Engineer: The target is a barstar (barnase inhibitor) domain-containing protein from Gallionellaceae, possibly just one domain of it, and the binder is a nanobody of 113 residues.

Target: MSGLCARLMKVSEAGVYRLNCSLDDLLNSADVNGFAVFEAKLPQGATKGEVLAELARVIKAPDWFGSNWDALIDSLCDLSWRPAPGYILLLSGDAPAKEELHEIFEAVVIFWKTQGRPFWIFYI

Starting nanobody: EVQLVESGGGVVQPGGSLRLSCVASRITESSPLMAWYRQTPGNQRDWLATITRLGRTGYADSVKGRFTVSRDNAKNTVYLQMNSLRPEDTALYYCRDLVRDYWGQGTLVTVSS

This is the structural model for those sequences.
């Protein structure tokens, strides 16, 4: 049993990180634990609208998704259309409004902690 | 600096109801994530309910079906409607801005016995 597998299930350790291990090891550990994995790829110089669109696409947000930060938080805190014991969001590329996006991601992580499920966010 | 003030606590008979309020001041924008906790003497604060800015909620099993969290973003206020109160619900109740990590001072709820 790898240490990464054990850490992914630890709700208290979930958060926003830069990935410092092999992506393949992470994906294998996620698969073993039945985690949902969302891979978002942002273009260089991505706009707010492009970030919102890519994240909505990756999580397969329902048709009612509004294109704003509040709608993103609400969708990421719902995920009833993709039930899993835990979640991983992978981000690559250049994200605008990094402080605002970080606040959103911290809110999502904290929400899922209150539900007893880990939500991990890795910048790759 | 954000300031959270709870109100609406008091003494109520078992089976009764109370509605708590938490007003946030000194902010320009409502918090994306607010929560209610409670604490009995000698114990850690227990999470009860969480609400997003758009109204997505989550509840602890101990209060699900009896407590309802809601908010009015125009008033920067979060509410906790508590129904079917039991003596074990007696506690100091706190609201918390989970993102900015601010706590209120608490409001005391006593279910009579």
């Amino acid at each position: 049993m790898s240490g990464l597998c054990a850490r992914l299930m630890k709700v208290s350790e979930a958060g926003v990180y830069r990935l410092n291990c092999s992506l393949d090891d992470l994906l294998n550990s996620a698969d073993v634990n039945g985690f949902a994995v969302f891979e978002a790829k942002l273009p260089q110089g991505a706009t707010k609208g492009e970030v919102l669109a890519e994240l909505a696409r990756v999580i397969k947000a329902p048709d009612w998704f509004g294109s704003n930060w509040d709608a993103l938080i609400d969708s990421l805190c719902d995920l009833s259309w993709r039930p899993a014991p835990g979640y991983i969001l992978l981000l690559s590329g250049d994200a605008p409004a990094k402080e605002e996006l970080h606040e959103i991601f911290e809110a999502v992580v904290i929400f899922w902690k209150t539900q007893g499920r880990p939500f991990w966010i890795f910048y790759i | 600096e954000v300031q959270l003030v709870e109100s609406g606590g008091g003494v109520v008979q078992p089976g009764g109801s109370l509605r708590l309020s938490c007003v946030a001041s000194r902010i320009t924008e409502s918090s994306p994530l607010m929560a209610w906790y409670r604490q009995t003497p000698g114990n850690q604060r227990d999470w009860l309910a969480t609400i997003t800015r758009l109204g997505r909620t989550g509840y602890a099993d101990s209060v699900k079906g009896r407590f309802t969290v809601s908010r009015d973003n125009a008033k920067n206020t979060v509410y906790l409607q508590m129904n079917s109160l039991r003596p074990e619900d007696t506690a100091l109740y706190y609201c918390r801005d989970l993102v900015r990590d601010y706590w209120g001072q608490g409001t005391l709820v006593t279910v009579s016995s």

How does it sit?

Analyst: Every structure and change in binding here comes from a computational model judging predicted interfaces, so nothing is measured. Numbering runs sequentially along each chain, without an antibody scheme.

The binder's CDR2 faces an acidic helix on the target: Arg53 forms a salt bridge with Asp70, Arg56 bridges Asp74 and Asp78, Leu54 lies against Asp70 and Asp74, and Thr52 meets Cys77. On another target helix, Ala107 and Phe111 meet the binder's CDR1 residue Leu33, with the binder's Thr50 also on Phe111. Framework Trp47 rests on the target's Thr114, and CDR3 residues Leu98 and Val99 reach its Ile110 and Glu103.

Engineer: What happens with valine in place of the binder's Leu33?

Analyst: It comes out behind in the prediction. Leucine rests on the target's Ala107 and Phe111, whereas the valine design has no reliable placement. Valine is shorter and branches near the backbone, so it may not reach that nonpolar patch. The starting design remains the current lead.

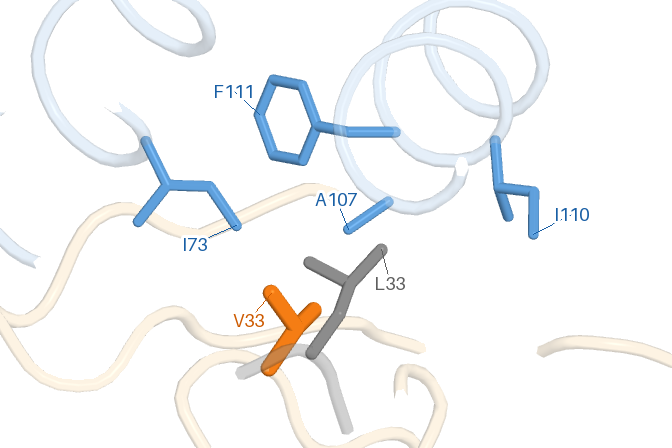
Valine in place of Leu33 near the target's Ala107 and Phe111, with the old side chain gray, the new one orange and target residues blue. Only one of the repeated predictions is pictured each time, with dashes for its possible hydrogen bonds; some don't hold up in repeat predictions, and the text doesn't count them.

Engineer: And arginine in place of Pro32, next door in CDR1?

Analyst: The modelled interface improves. Proline only grazes the target's Ile73. Arginine lies against it and forms salt bridges with the target's Asp70 and Glu100. That plausibly suits a mixed surface, with the hydrocarbon stem covering isoleucine and the charged tip meeting the acids. This becomes the current lead.

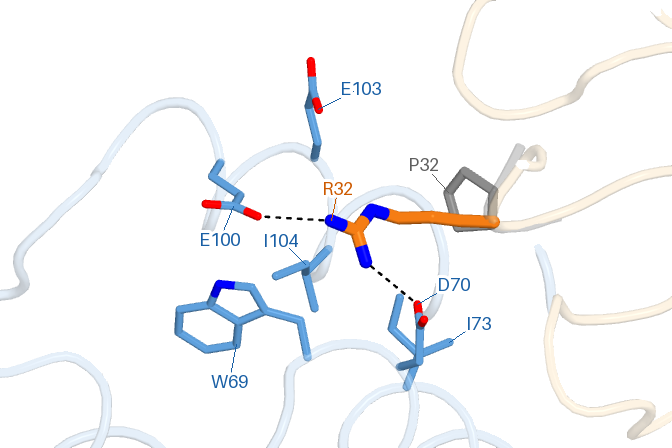
Arginine in place of Pro32, with the target's Asp70, Ile73 and Glu100.

Engineer: What about phenylalanine in place of the binder's Leu33?

Analyst: That falls far behind in the prediction. In the current lead, leucine touches the target's Ala107, Ile110 and Phe111; with phenylalanine, the binding arrangement is uncertain. A rigid ring may be too bulky here. Alongside the valine result, this suggests shape matters as well as hydrophobicity.

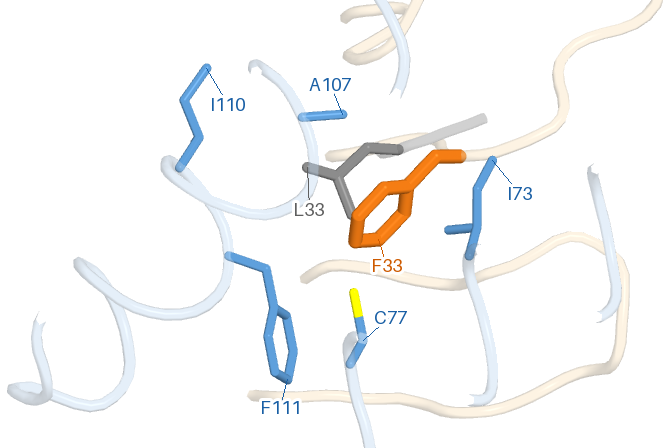
Phenylalanine in place of Leu33, with the target's Ala107, Ile110 and Phe111.

Engineer: How does asparagine in place of Gly58 in CDR2 fare?

Analyst: It comes out ahead in the prediction. Glycine skims the target's Phe111 and Gln115, while asparagine settles against Phe111, perhaps filling space left empty before. Other contacts shift: the binder's Leu33 leaves Ile110 and Phe111, and its Thr52 moves from Cys77 to Asp74. Asn58 joins Arg32 in the current lead.

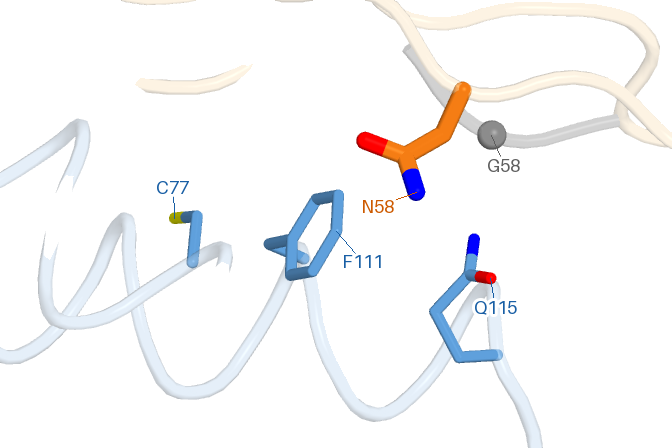
Asparagine in place of Gly58, near the target's Phe111 and Gln115.

Engineer: This step pairs arginine in place of Leu54 in CDR2 with lysine in place of Arg100 in CDR3. What follows?

Analyst: The modelled interface improves greatly. Arg54 keeps leucine's contacts with the target's Asp70 and Asp74, adds Ala71, and forms a salt bridge to Asp74. The binder's Arg100 has no lasting contact, but Lys100 bridges to the target's Glu103. The binder also gains contacts from Leu33 to Ile73 and from Val99 to Glu103, while its Trp47 loses Gln115. Both new side chains find acidic partners, though neither swap can take the credit alone. Both enter the current lead.

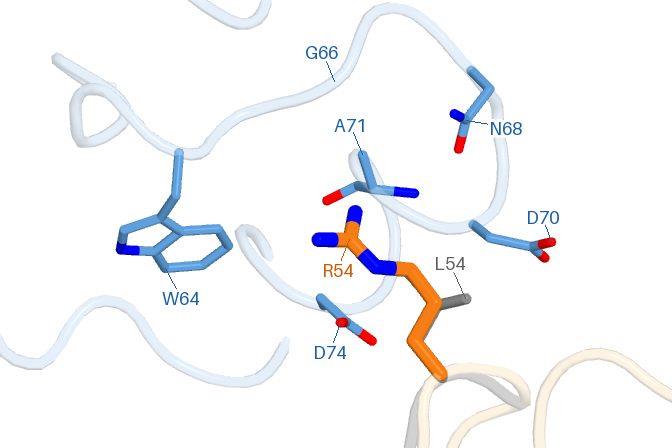
Arginine in place of Leu54, with the target's Asp70, Ala71 and Asp74.

Engineer: Suppose the binder gets aspartate in place of Arg53 and asparagine in place of Lys100?

Analyst: The modelled interface deteriorates sharply, and no dependable pose emerges. The old residues form salt bridges with the target's Asp70 and Glu103, respectively. One swap reverses a charge and the other removes one, so repulsion and lost pairing are likely causes, in unknown shares. Neither is kept.

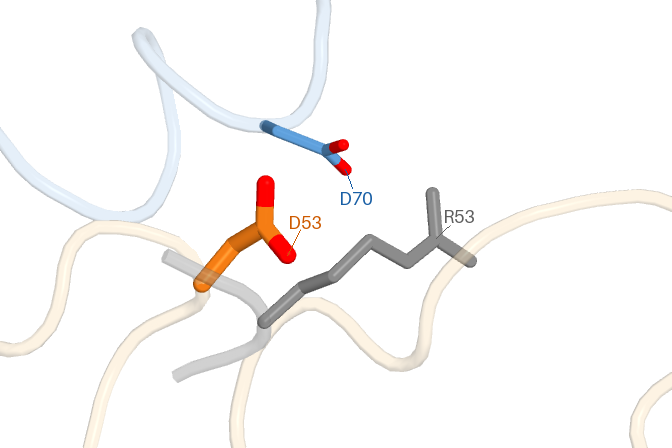
Aspartate in place of Arg53, with the target's Asp70.

Engineer: What does asparagine in place of the binder's Leu33 do?

Analyst: It lands far behind in the prediction. Leucine now sits against the target's Ile73 and Ala107, and the asparagine design cannot be placed with confidence. An amide wants hydrogen-bond partners, which those side chains cannot offer. The site seems to need both leucine's shape and its nonpolar character.

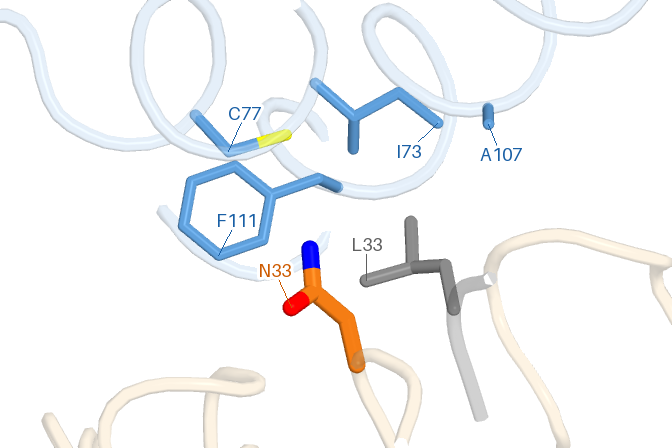
Asparagine in place of Leu33, with the target's Ile73 and Ala107.

Engineer: How about lysine in place of Arg54 together with histidine in place of Arg56, both in CDR2?

Analyst: The prediction puts the pair far behind. Each new residue touches only the target's Asp74. Position 54 loses Asp70, Ala71 and its salt bridge; position 56 loses its bridge to Asp78 and a hydrogen bond to the backbone of the target's Cys77. The binder's Arg32 gains packing against Asp70. Histidine is shorter than arginine and mostly uncharged, which may matter, but this step cannot separate its effect from lysine's. Both arginines stay.

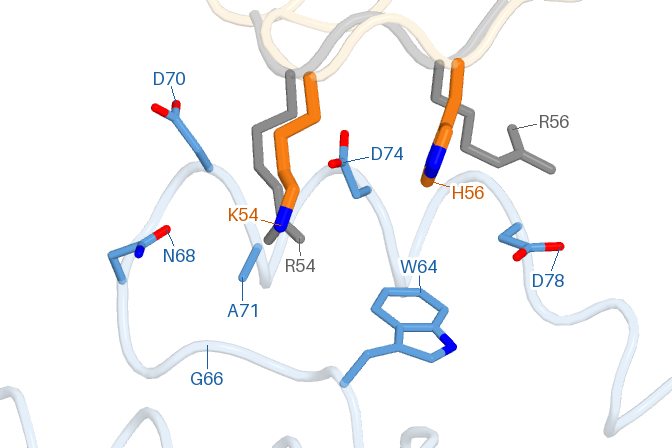
Lysine in place of Arg54 and histidine in place of Arg56, with the target's Asp70, Ala71, Asp74 and Asp78.

Engineer: And leucine in place of Arg96, at the base of CDR3?

Analyst: There is a large deterioration in the modelled interface. Arginine merely brushes the target's Ile110, leucine has no persistent contact, and the binder's Leu33 loses the target's Ile73. Such small contact changes do not explain the size of the drop. Arg96 might support the loops or contribute useful positive charge, but that is conjecture. It stays in the current lead.

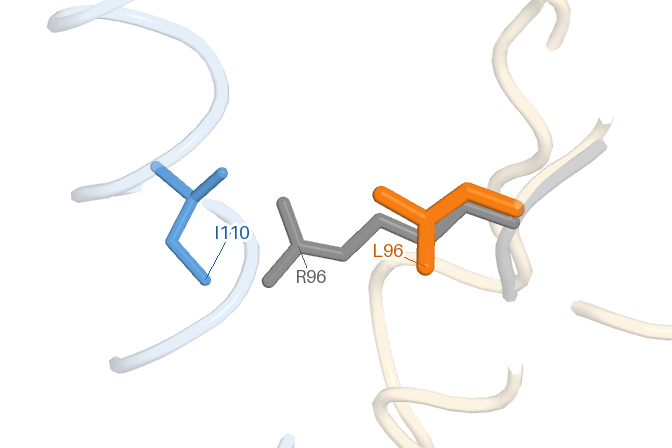
Leucine in place of Arg96, with the target's Ile110.

Engineer: What if the binder has phenylalanine in place of Arg56 and asparagine in place of Arg96?

Analyst: That design trails by a wide margin in the prediction. Phe56 keeps contact with the target's Asp74, but its ring cannot supply the salt bridge to Asp78 or the hydrogen bond to Cys77. Asn96 loses the faint touch on Ile110. The binder's Arg32 and Leu33 also lose the target's Trp69 and Ile73, respectively. Either swap could be responsible, and neither carries forward.

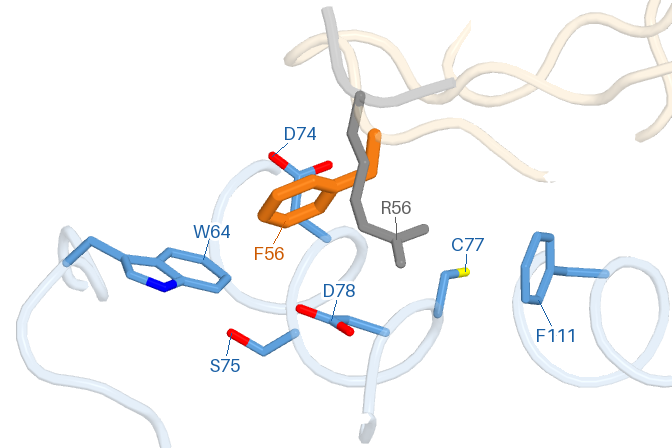
Phenylalanine in place of Arg56, with the target's Asp74, Cys77 and Asp78.

Engineer: What comes of aspartate in place of the binder's Arg56?

Analyst: The modelled interface deteriorates badly, leaving no trustworthy pose. Arginine spans the target's Asp74, Asp78 and Cys77 backbone. Aspartate is short, cannot donate that hydrogen bond, and would bring a negative charge toward two others, probably adding repulsion to the lost contacts.

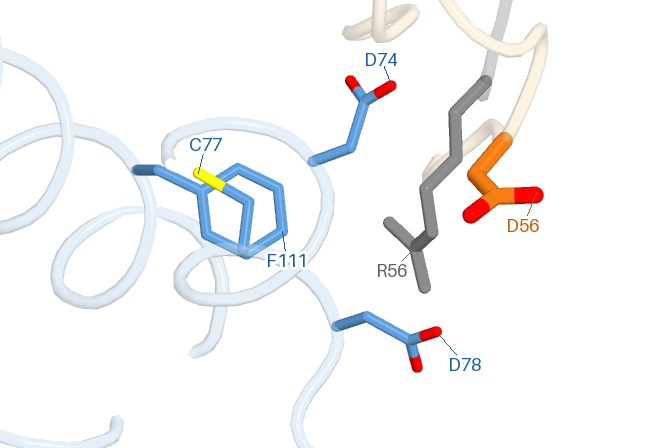
Aspartate in place of Arg56, with the target's Asp74, Cys77 and Asp78.

Engineer: How does tyrosine in place of Val99 in CDR3 compare?

Analyst: It comes out behind the current lead in the prediction. Valine touches the target's Glu103 and Ala107. Tyrosine hydrogen-bonds to Glu103 and reaches Ile73 and Ile104, but gives up Ala107, while the binder's Leu33 loses Ile73. The ring may be displacing its neighbour, so its new contacts could come at the expense of better ones.

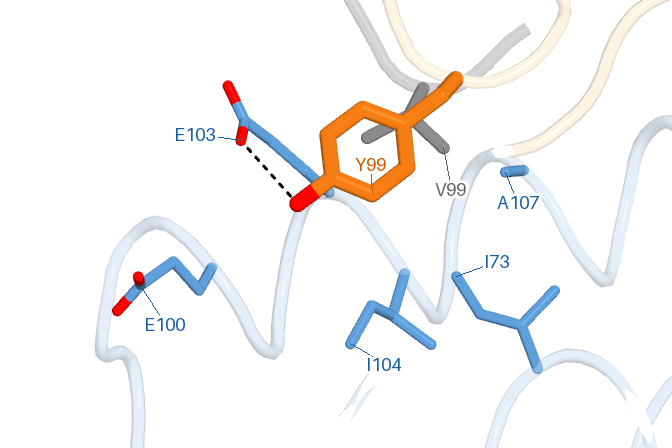
Tyrosine in place of Val99, with the target's Ile73, Glu103, Ile104 and Ala107.

Engineer: Consider tyrosine in place of both Arg32 and Thr52 on the binder. What happens?

Analyst: A steep deterioration of the modelled interface follows, with the docking left unresolved. Arg32 lies on the target's Trp69 and Ile73 and bridges Asp70 and Glu100, while Thr52 hydrogen-bonds to Asp74. Lost charge at 32 or crowding at 52 could each account for it. The current lead is unchanged.

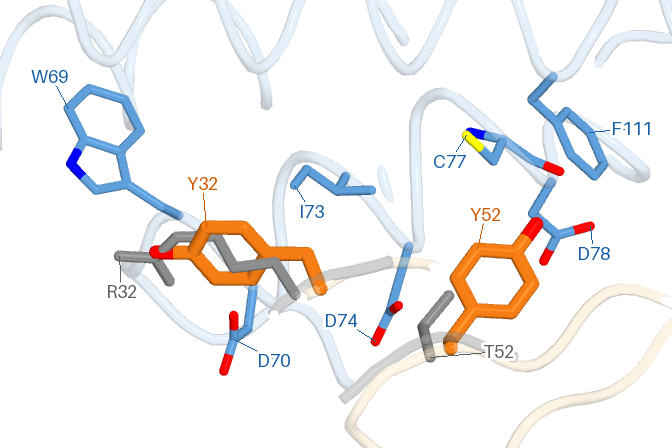
Tyrosine in place of Arg32 and Thr52, with the target's Trp69, Asp70, Ile73 and Asp74.

Engineer: And glycine in place of Ser30 in CDR1, with histidine in place of Asn58 in CDR2?

Analyst: The prediction is about level. Neither residue at 30 holds a contact with the target, and histidine rests on its Phe111 as asparagine does. The binder's Arg56 gains packing on the target's Trp64 and loses packing on Asp78. Position 58 seems to accept either side chain, but the current lead keeps Ser30 and Asn58.

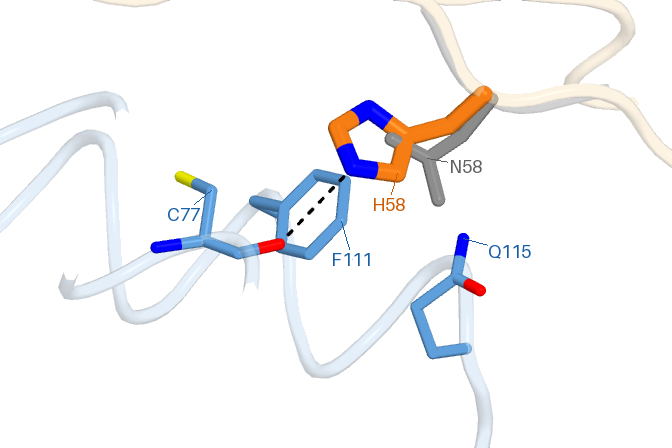
Histidine in place of Asn58, near the target's Phe111.

Engineer: What about serine in place of Thr50 in CDR2, along with leucine in place of the binder's Arg96?

Analyst: Together they come out far behind in the prediction. Serine lacks threonine's methyl group and only grazes the target's Phe111. Leu96 again has no stable contact, and the binder's Leu33 again loses Ile73. Since Leu96 alone causes a large drop, this says little about serine. Neither swap is adopted.

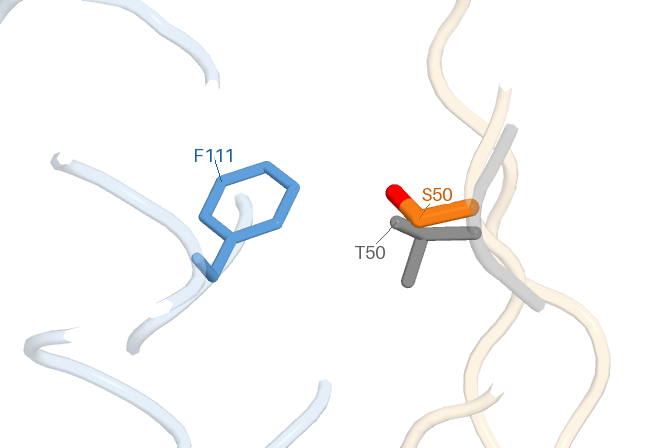
Serine in place of Thr50, with the target's Phe111.

Engineer: How does phenylalanine in place of the binder's Arg54 turn out?

Analyst: The modelled interface is essentially unchanged in quality. The ring covers the same target residues, Asp70, Ala71 and Asp74, without the salt bridge. The binder's Arg56 picks up a bridge to Asp74, its Arg32 gains packing on Asp70, and its Leu33 reaches Cys77. Position 54 therefore seems not to require a charge, perhaps because neighbours compensate. The current lead retains arginine.

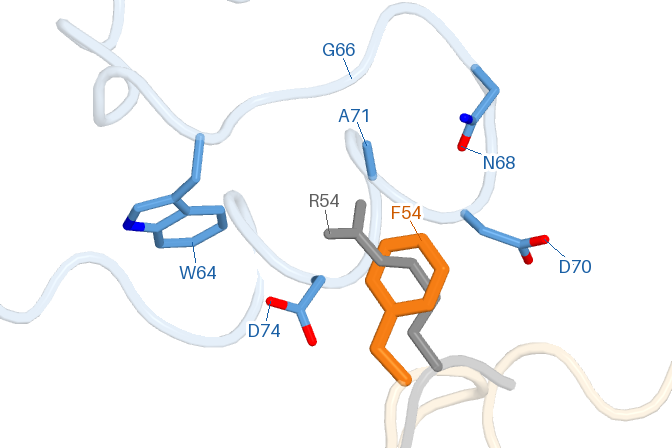
Phenylalanine in place of Arg54, with the target's Asp70, Ala71 and Asp74.

Engineer: And tyrosine in place of the binder's Arg56?

Analyst: It drops far behind in the prediction. Tyrosine touches and hydrogen-bonds to the target's Asp78, but the salt bridge, the Asp74 contact and the bond to the Cys77 backbone all go. A neutral hydroxyl apparently cannot replace arginine's charge and multiple hydrogen-bond donors.

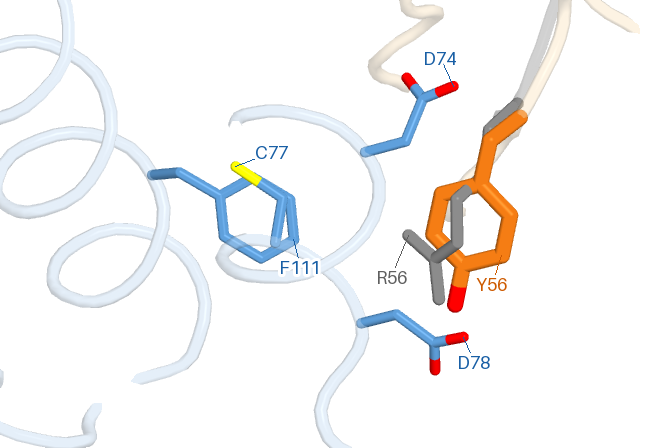
Tyrosine in place of Arg56, with the target's Asp74, Cys77 and Asp78.

Engineer: Which design is best overall?

Analyst: The one carrying Arg32, Arg54, Asn58 and Lys100. It comes out far ahead of the start in the prediction, with a confidently modelled interface.

Final nanobody: EVQLVESGGGVVQPGGSLRLSCVASRITESSRLMAWYRQTPGNQRDWLATITRRGRTNYADSVKGRFTVSRDNAKNTVYLQMNSLRPEDTALYYCRDLVKDYWGQGTLVTVSS

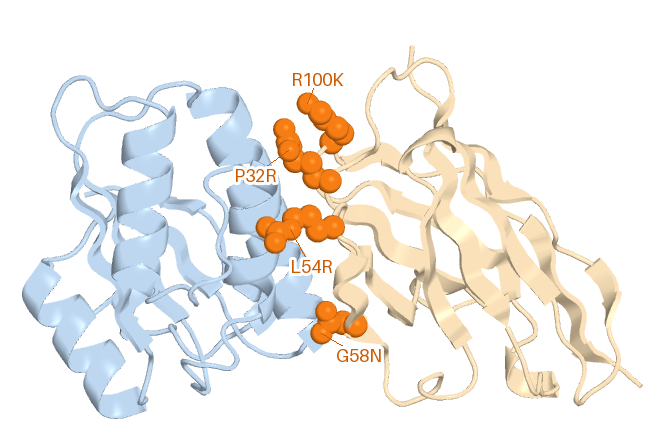
The whole final complex, with the target pale blue, the binder pale orange and side chains that differ from the start as orange spheres.

Engineer: So what does this target want from a binder?

Analyst: The predictions favor positive side chains facing its acids: Arg32 toward the target's Asp70 and Glu100, and Arg56 toward Asp74, Asp78 and the Cys77 backbone. The binder's Arg53 and Lys100 pair with Asp70 and Glu103, though neither is tested alone. Position 54 accepts arginine or phenylalanine lying across the target's Asp70, Ala71 and Asp74.

On the nonpolar surface, they favor the binder's Leu33 against Ile73 and Ala107, a compact Val99 beside it, and asparagine or histidine at 58 on the target's Phe111. The binder's Thr50 shares that ring, and its Thr52 hydrogen-bonds to Asp74.

They argue against acidic or neutral replacements at 56, a smaller, aromatic or polar residue at 33, tyrosine at 99, and giving up Arg96, even though it scarcely meets the target.